Q: The target is a DUF2147 domain-containing protein from Sphingobacteriaceae, possibly a single domain of it, with this sequence: MGIKNHFMSQFLRFCICLLCCTQSFVAFSFQSEDDILGTWVSEKKNVVINVYKDKGEFRAKILWFNDRDDPSQPRATRKDIHNPDESLRDRLIIGMDVLEGLTFNPKSHRWEKGKIYDPRHGKYWSSVVYFNKKNQMEVKGYWKFEFLSQTLAFDRYKK

The starting design is a 63-residue minibinder: QELGGEELAEMERELDAINAQLPSNAAERRAETEATIAKYGLSEEEAERYRMLALSFLYRSPQ

Backbone model:
């Protein structure tokens, strides 16, 4: 009586533990560094980016931006004319990288050591990416000190 | 996963319609920027860099 009930209880606890471990391990794997991949729309609806992975780092290319700031340079043909590198000034803004060099840090759960590029002013800033309390992808730009920063929140584009 | 051509065109139409109605917030962003500069006592170089950073993140040109 007691031995059979003891073995069944231990077997059940063992099976539950294995199931919990496998589910936790799989969920953690899918929710780690690849969570920022895909197409994202800024909360302010002024830019759309596609986050992709290349050679061990995360990057983002611009798919769309609000071009009402200068109607004489439509989005489809607007070039990166303010880039500090003259050799890049003839490139289209559509399709260029605006985030680069991001690497996932599992301790902080952030994508860190990146750079963000502003083509309107030809400026590069240090950047980190993380999920905020609203579960939006938040892109932070800063110079020198991370606490002196600006942020732009993104929602995943829904089909 | 990237958007297809038809999906991209639909997204563009939606965003263009939304952005036609967006208000400017440049004055509020500028005031917030100057308040931050004052709060932390930034040097002239730091303040100029922070102003440019704030302009880089402005979703609509003040012009």
């Amino acid at each position: 009586m007691g031995i059979k009930n003891h073995f069944m209880s231990q077997f059940l606890r063992f099976c539950i533990c294995l199931l919990c471990c496998t589910q936790s391990f799989v969920a953690f794997s899918f929710q780690s560094e690849d969570d920022i991949l895909g197409t994202w729309v800024s909360e302010k609806k002024n830019v759309v980016i596609n986050v992709y992975k290349d050679k061990g780092e995360f990057r983002a290319k611009i798919l769309w931006f609000n071009d009402r700031d200068d109607p004489s340079q439509p989005r489809a043909t607007r070039k990166d004319i303010h880039n500090p590198d003259e050799s890049l000034r003839d490139r289209l803004i559509i399709g260029m990288d605006v985030l680069e060099g991001l690497t996932f840090n599992p301790k902080s759960h952030r994508w860190e050591k990146g750079k963000i590029y502003d083509p309107r002013h030809g400026k590069y800033w240090s950047s980190v990416v993380y999920f905020n309390k609203k579960n939006q992808m938040e892109v932070k730009g800063y110079w020198k000190f991370e606490f002196l920063s600006q942020t732009l929140a993104f929602d995943r584009y829904k089909k | 996963q990237e958007l297809g051509g038809e999906e991209l065109a639909e997204m563009e139409r939606e965003l263009d319609a939304i952005n036609a109605q967006l208000p400017s917030n440049a004055a509020e962003r500028r005031a917030e920027t100057e308040a931050t500069i004052a709060k932390y006592g930034l040097s002239e170089e730091e303040a100029e860099r922070y102003r440019m950073l704030a302009l880089s993140f402005l979703y609509r040109s003040p012009q």

Where do they meet?

A: The binder's first helix lies against target K45, V48 and W64, and its third against target W125, W143 and Q150. Its C-terminal tail reaches target I116, D118 and R120. All structures and binding effects here are computed predictions, not experimental findings.

Q: The first round is L58V, in the binder's tail, where leucine only grazes target R120. What happens to affinity?

A: Predicted affinity holds steady. V58 makes a backbone hydrogen bond to target N46, while binder R29 loses its bond to target Q150, perhaps an even trade. L58 stays.

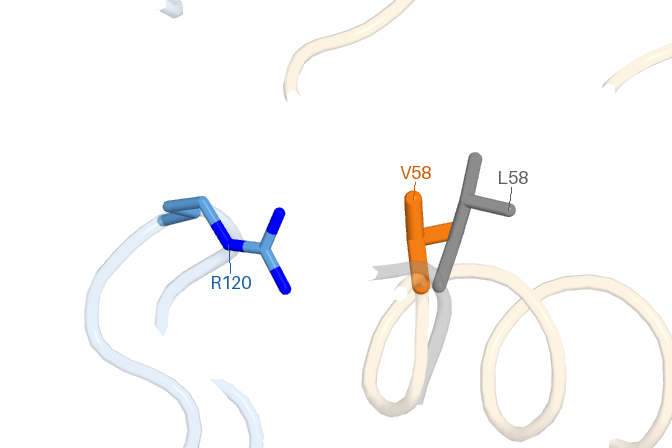
L58V near target R120, with the old side chain gray, the new one orange and target residues blue. Here and below, any dashes link polar atoms that lie close in one sampled model; the text follows the consensus of the predictions, so the two can differ.

Q: Binder L22, in the loop after helix 1, brushes target K44. Is L22F favourable?

A: Yes, the prediction is favourable, and this becomes the working design. F22 and binder N19 both pack against target K45. The ring may suit that lysine's hydrocarbon stem, but tail contacts also change, so the cause is uncertain.

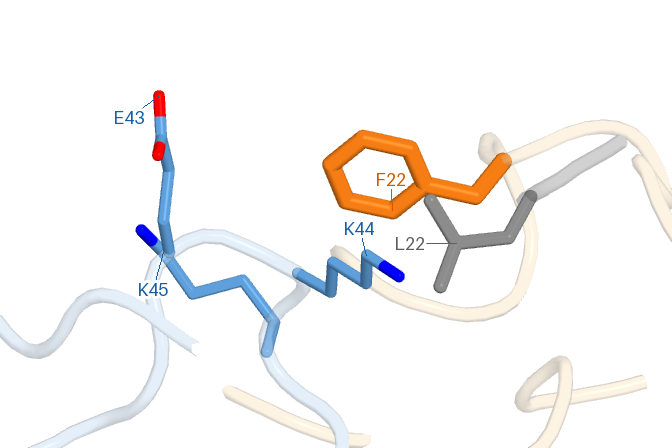
L22F beside target E43, K44 and K45.

Q: Binder L42, just before helix 3, rests on target L148. In the tail, R60 hydrogen-bonds to the backbone of target N66 and lies against target R120, close to its positive charge. Could L42E+R60Q weaken the interaction?

A: Yes, the predicted loss is large, and the pair is dropped. No reliable bound arrangement emerges. Putting a charge against a leucine is a plausible cost, but the two substitutions cannot be separated.

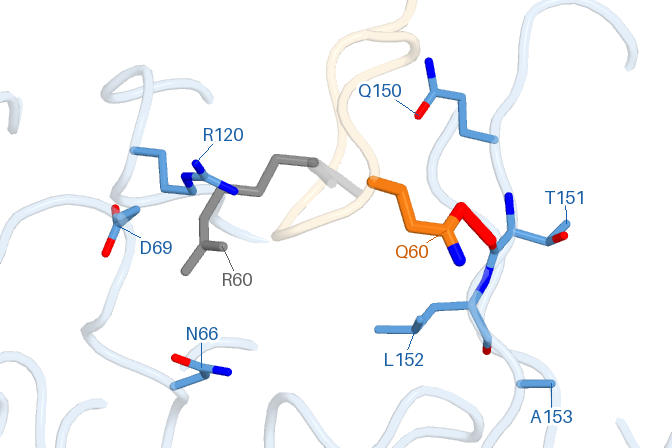
R60Q with target N66, D69, R120 and Q150 to A153.

Q: In the working design, binder Y59 now fills a pocket of target I116, G141, Q150, T151 and L152, hydrogen-bonding to the backbone of V139 and G141. What does Y59F do to affinity?

A: It is predicted to stay about level, and Y59 remains. Lacking the hydroxyl, F59 moves to a hydrophobic patch of target V47, I62, F65, I93 and P119. That packing may offset the lost bonds.

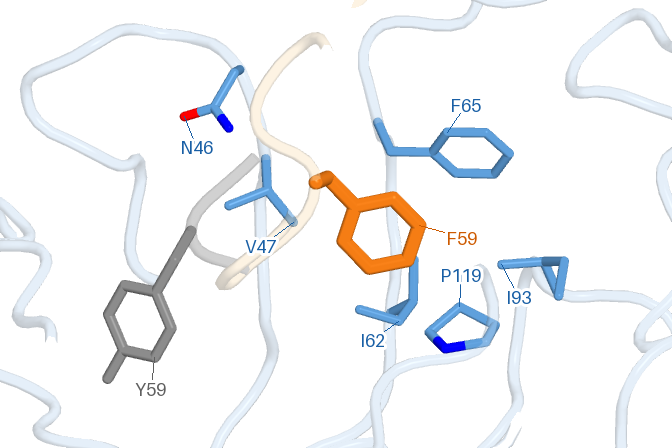
Y59F, with the old binder laid onto the new pose, among target N46, V47, I62, F65, I93 and P119.

Q: In binder helix 1, M11 touches target V48 and Y157. In helix 3, R49 lies on target W125 and W143 near the positive K123, M52 touches H121, K123 and W125, and L55 makes a backbone hydrogen bond to R120. Is M11L+R49Q+M52Q+L55D a favourable change?

A: Yes, it is computed to be, and all four enter the working design. L11 also reaches target V41, both glutamines hydrogen-bond to target K123, and D55 adds a salt bridge with target R120. Helix 3 probably complements this positive surface better, though no single substitution can take the credit.

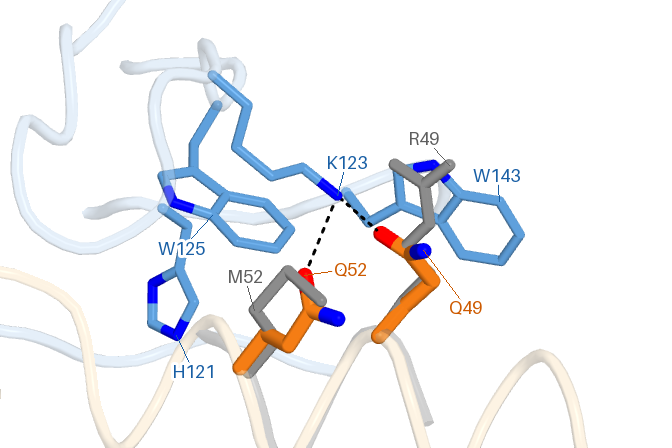
M52Q and R49Q against target H121, K123, W125 and W143.

Q: Could Q52S+D55T weaken binding, given binder Q52's hydrogen bond to target K123 and D55's salt bridge with R120?

A: Unlikely; predicted binding stays similar. S52 keeps only its packing on target W125, and T55 only the backbone bond to R120. Binder R29 bonds to target Q150 again and may compensate, but the lost side-chain interactions seem dispensable. The working design is unchanged.

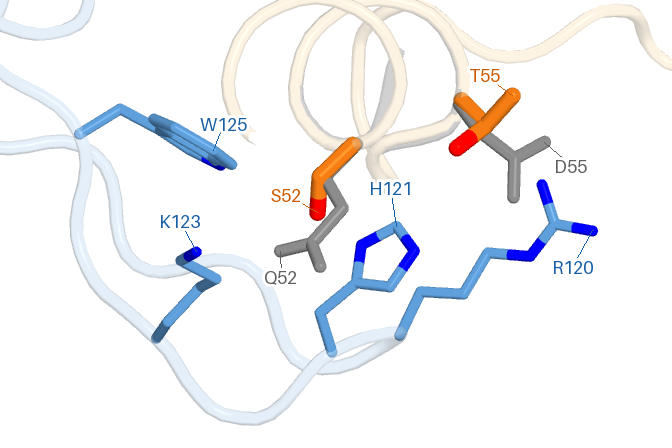
Q52S and D55T beside target R120, H121, K123 and W125.

Q: Binder F57 occupies the patch of target I62, F65, I93 and P119, while Y59 sits in the pocket by target G141. How does affinity respond to F57W+Y59M?

A: Predicted affinity falls, so neither is kept. W57 still covers the patch, but M59 touches only target Q150 and T151, without the tyrosine's hydrogen bonds. Poorer filling of the pocket may be responsible, although the bulkier tryptophan could contribute.

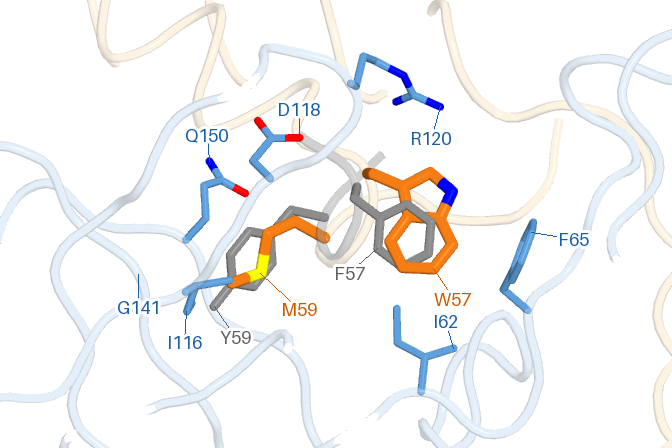
F57W and Y59M among target I62, F65, I116, D118, R120, G141 and Q150.

Q: Binder E45, in helix 3, leans on target W143. Is E45I favourable?

A: It is neutral in the prediction, and E45 stays. The isoleucine hardly reaches W143, which suggests this contact contributes little.

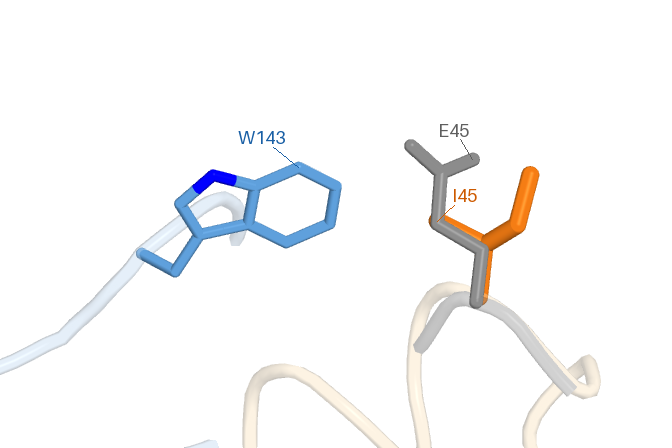
E45I next to target W143.

Q: Binder L15 contacts target V41, K45 and W64, and L53 lies against target W125, G141, Y142, S149 and Q150. D55 pairs with target R120, and F57 covers the I62 patch. Could L15Y+L53I+D55Y+F57M weaken the interaction?

A: Yes, the model expects much weaker binding, and the set is discarded. Y15 has no stable contact, and binder N19 loses target N66. Y55 only skims target R120 and H121, while I53 and M57 keep much of the earlier packing. Tyrosine may be too bulky at 15, but any of the four could contribute.

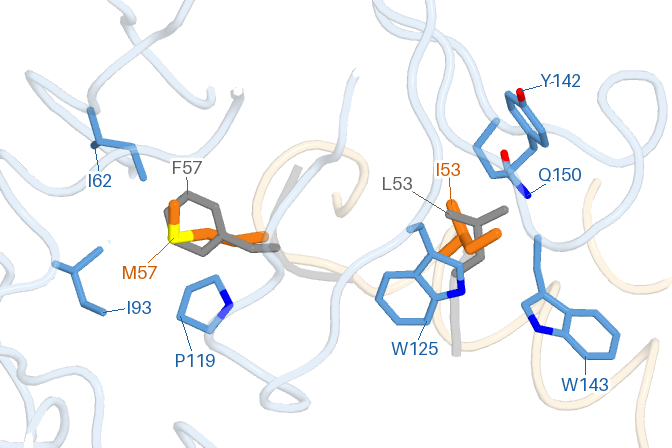
F57M and L53I with target I62, I93, P119, W125, Y142, W143 and Q150.

Q: What happens to affinity with L15A alone, at that same binder position against target V41, K45 and W64?

A: Computed affinity holds steady, and L15 is retained. A15 touches only W64, but binder L8 now also reaches W64, and L3 reaches target V48. The neighbours seem able to make up for a smaller side chain.

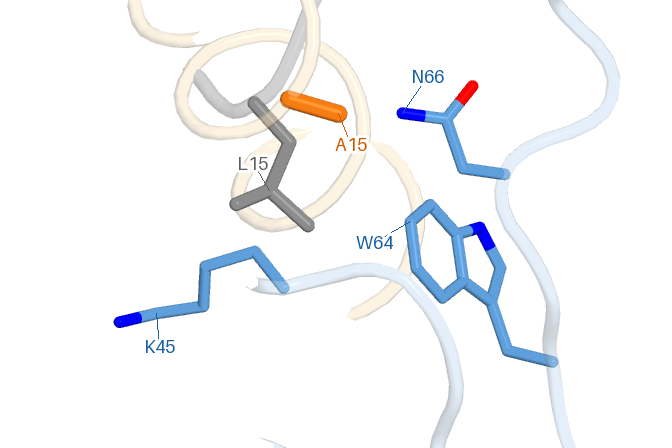
L15A, with the old binder laid onto the new pose, near target K45, W64 and N66.

Q: Binder L11 sits on target V41, V48 and Y157, and S56, at the start of the tail, sits against target D118 and W125. Is L11I+S56W favourable?

A: No, it is predicted to be strongly unfavourable, and both are rejected. I11 keeps only Y157, W56 lies on target D118 and P119, and the binder shifts, breaking the salt bridge from its E2 to target K61. Tryptophan may not fit the serine's space, though isoleucine's poorer packing could matter too.

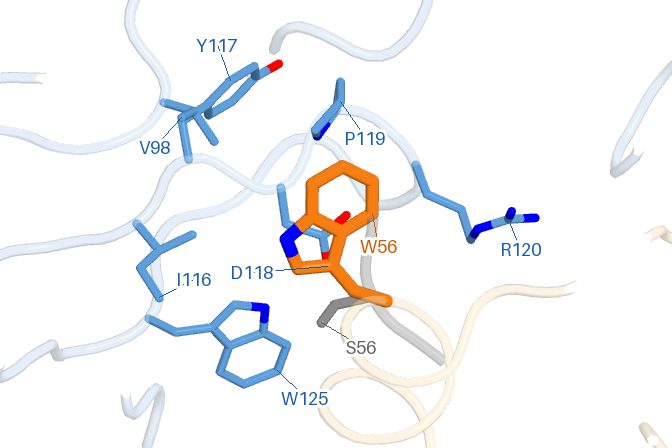
S56W among target V98, I116, Y117, D118, P119, R120 and W125.

Q: Binder Y59 still fills the G141 pocket, with hydrogen bonds to the target backbone. Could Y59F weaken the current working design?

A: Unlikely; binding is again modelled as similar, and Y59 stays. F59 moves to the target's I62 and F65 patch, while binder F57 leaves I62 and picks up target I116 and V139. The rings appear to trade places, perhaps keeping both sites covered.

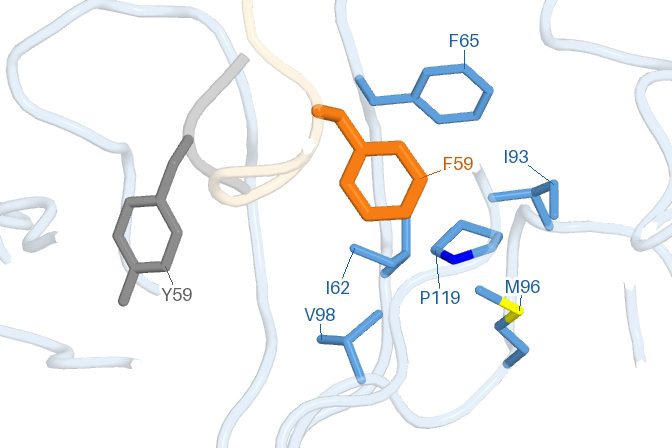
Y59F, with the old binder laid onto the new pose, among target I62, F65, I93, M96, V98 and P119.

Q: Binder L11 touches target V41, V48 and Y157, and Q52 bonds to target K123. In the tail, R60 bonds to target N66 and pairs with D69, near the positive R78 and R120, while P62 rests on target N46 and N66. What does L11I+Q52R+R60D+P62V do to affinity?

A: Predicted affinity drops, and none is carried forward. D60 forms a salt bridge with R120 but gives up N66 and D69. I11 again keeps only Y157, R52 loses the K123 bond, and V62 has no lasting contact. Together these losses probably outweigh the new charge pair.

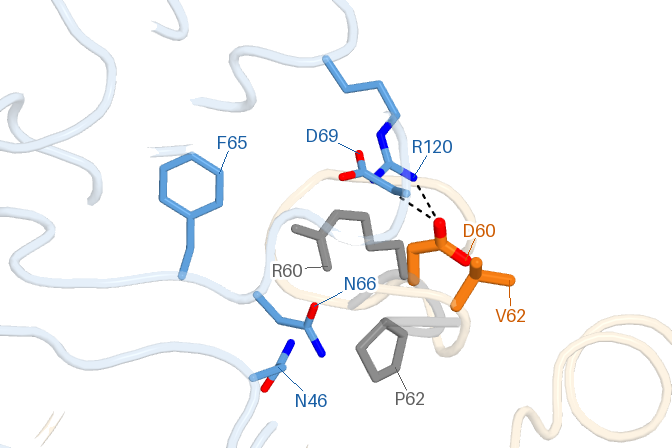
R60D and P62V with target N46, F65, N66, D69 and R120.

Q: Binder F22 by now has no stable target contact, and R60 still sits by target N66, D69, R78 and R120. Is F22L+R60H a favourable change?

A: Yes, the prediction favours it, making this the working design. The restored L22 grazes target K44, H60 packs against D69 and R120, and binder Q63 gains a hydrogen bond to N66. A mostly uncharged histidine may ease repulsion from the target's arginines, though its effect is not isolated.

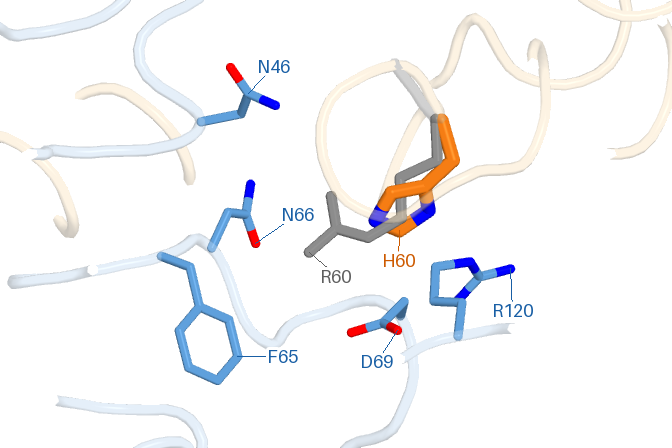
R60H with target N46, F65, N66, D69 and R120.

Q: Binder E12, in helix 1, lies against target W64. Could E12S weaken the interaction?

A: Unlikely; it is expected to strengthen it, and it joins the working design. S12 hydrogen-bonds to target W64 and R75. Its short hydroxyl side chain seems better placed for these partners than the long glutamate.

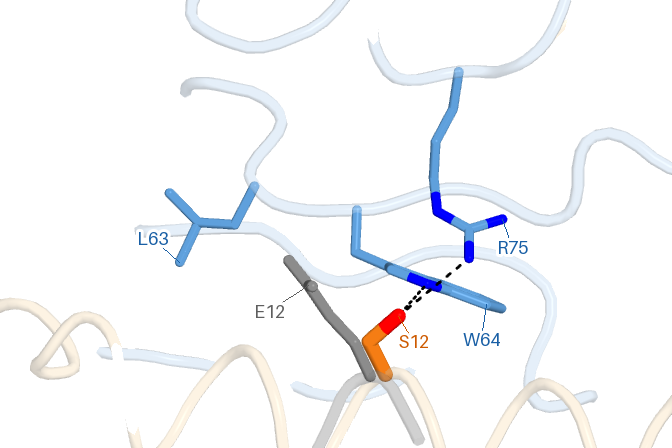
E12S beside target L63, W64 and R75.

Q: Binder Q63, at the tail's tip, hydrogen-bonds to target N66. What happens to affinity with Q63I?

A: The model shows little change, and Q63 stays. I63 rests on target R68 instead, and binder P62 loses a backbone bond to target D69. New packing may balance the lost bonds.

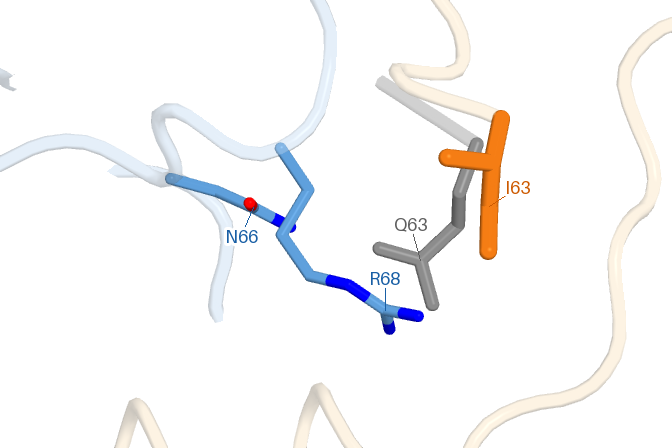
Q63I near target N66 and R68.

Q: Is Q63M favourable, replacing the same glutamine that bonds to target N66?

A: The prediction is neutral, so it is not adopted. M63 also settles on target R68, suggesting that either contact serves at the tip.

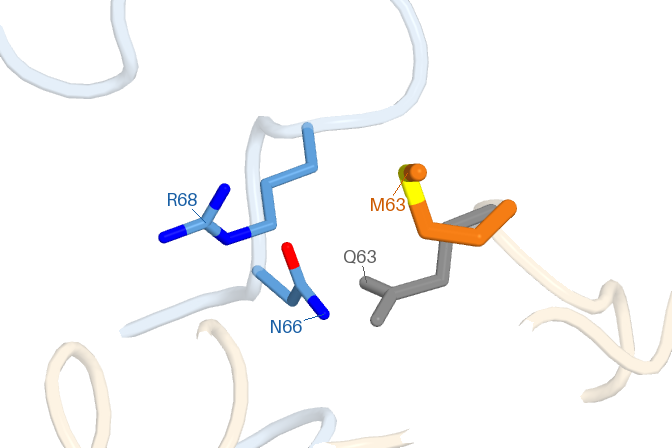
Q63M near target N66 and R68.

Q: Which design is best overall?

A: The one carrying M11L+E12S+R49Q+M52Q+L55D+R60H, which has a confidently modelled interface and is predicted to bind far better than the start: QELGGEELAELSRELDAINAQLPSNAAERRAETEATIAKYGLSEEEAEQYRQLADSFLYHSPQ

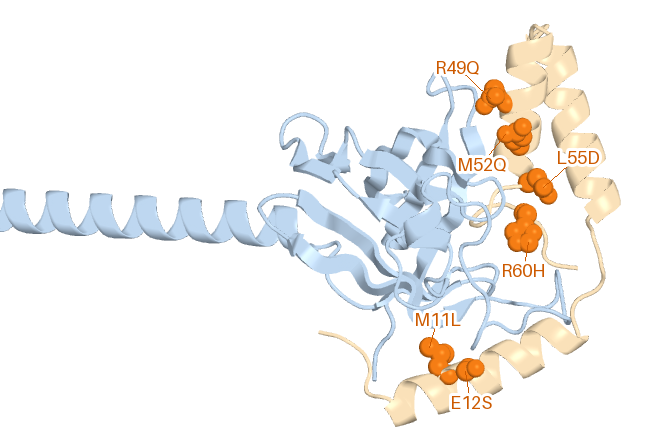
The final complex, with the target pale blue, the binder pale orange and side chains that differ from the start as orange spheres.

Q: What does this target want from a binder?

A: The predictions favour aromatic rings at binder 57 and 59, covering the target's I62 and F65 patch and its G141 pocket, with tyrosine or phenylalanine serving at 59. In helix 1, they favour leucine at 11 against target V48 and Y157, and serine at 12 for W64 and R75. Leucine or alanine works at 15.

In helix 3, the best design keeps L53 against target W125 and presents polar or acidic side chains at 49, 52 and 55 to target K123 and R120, although smaller polar residues at 52 and 55 do about as well. It has a small serine at 56 and histidine at 60. Positions 45 and 63 tolerate the hydrophobic replacements tried.

The predictions argue against extra bulk at 15 or 56, isoleucine at 11, a charge at 42 and losing the ring at 59. Each appears only in combined substitutions, so these cautions remain inferences.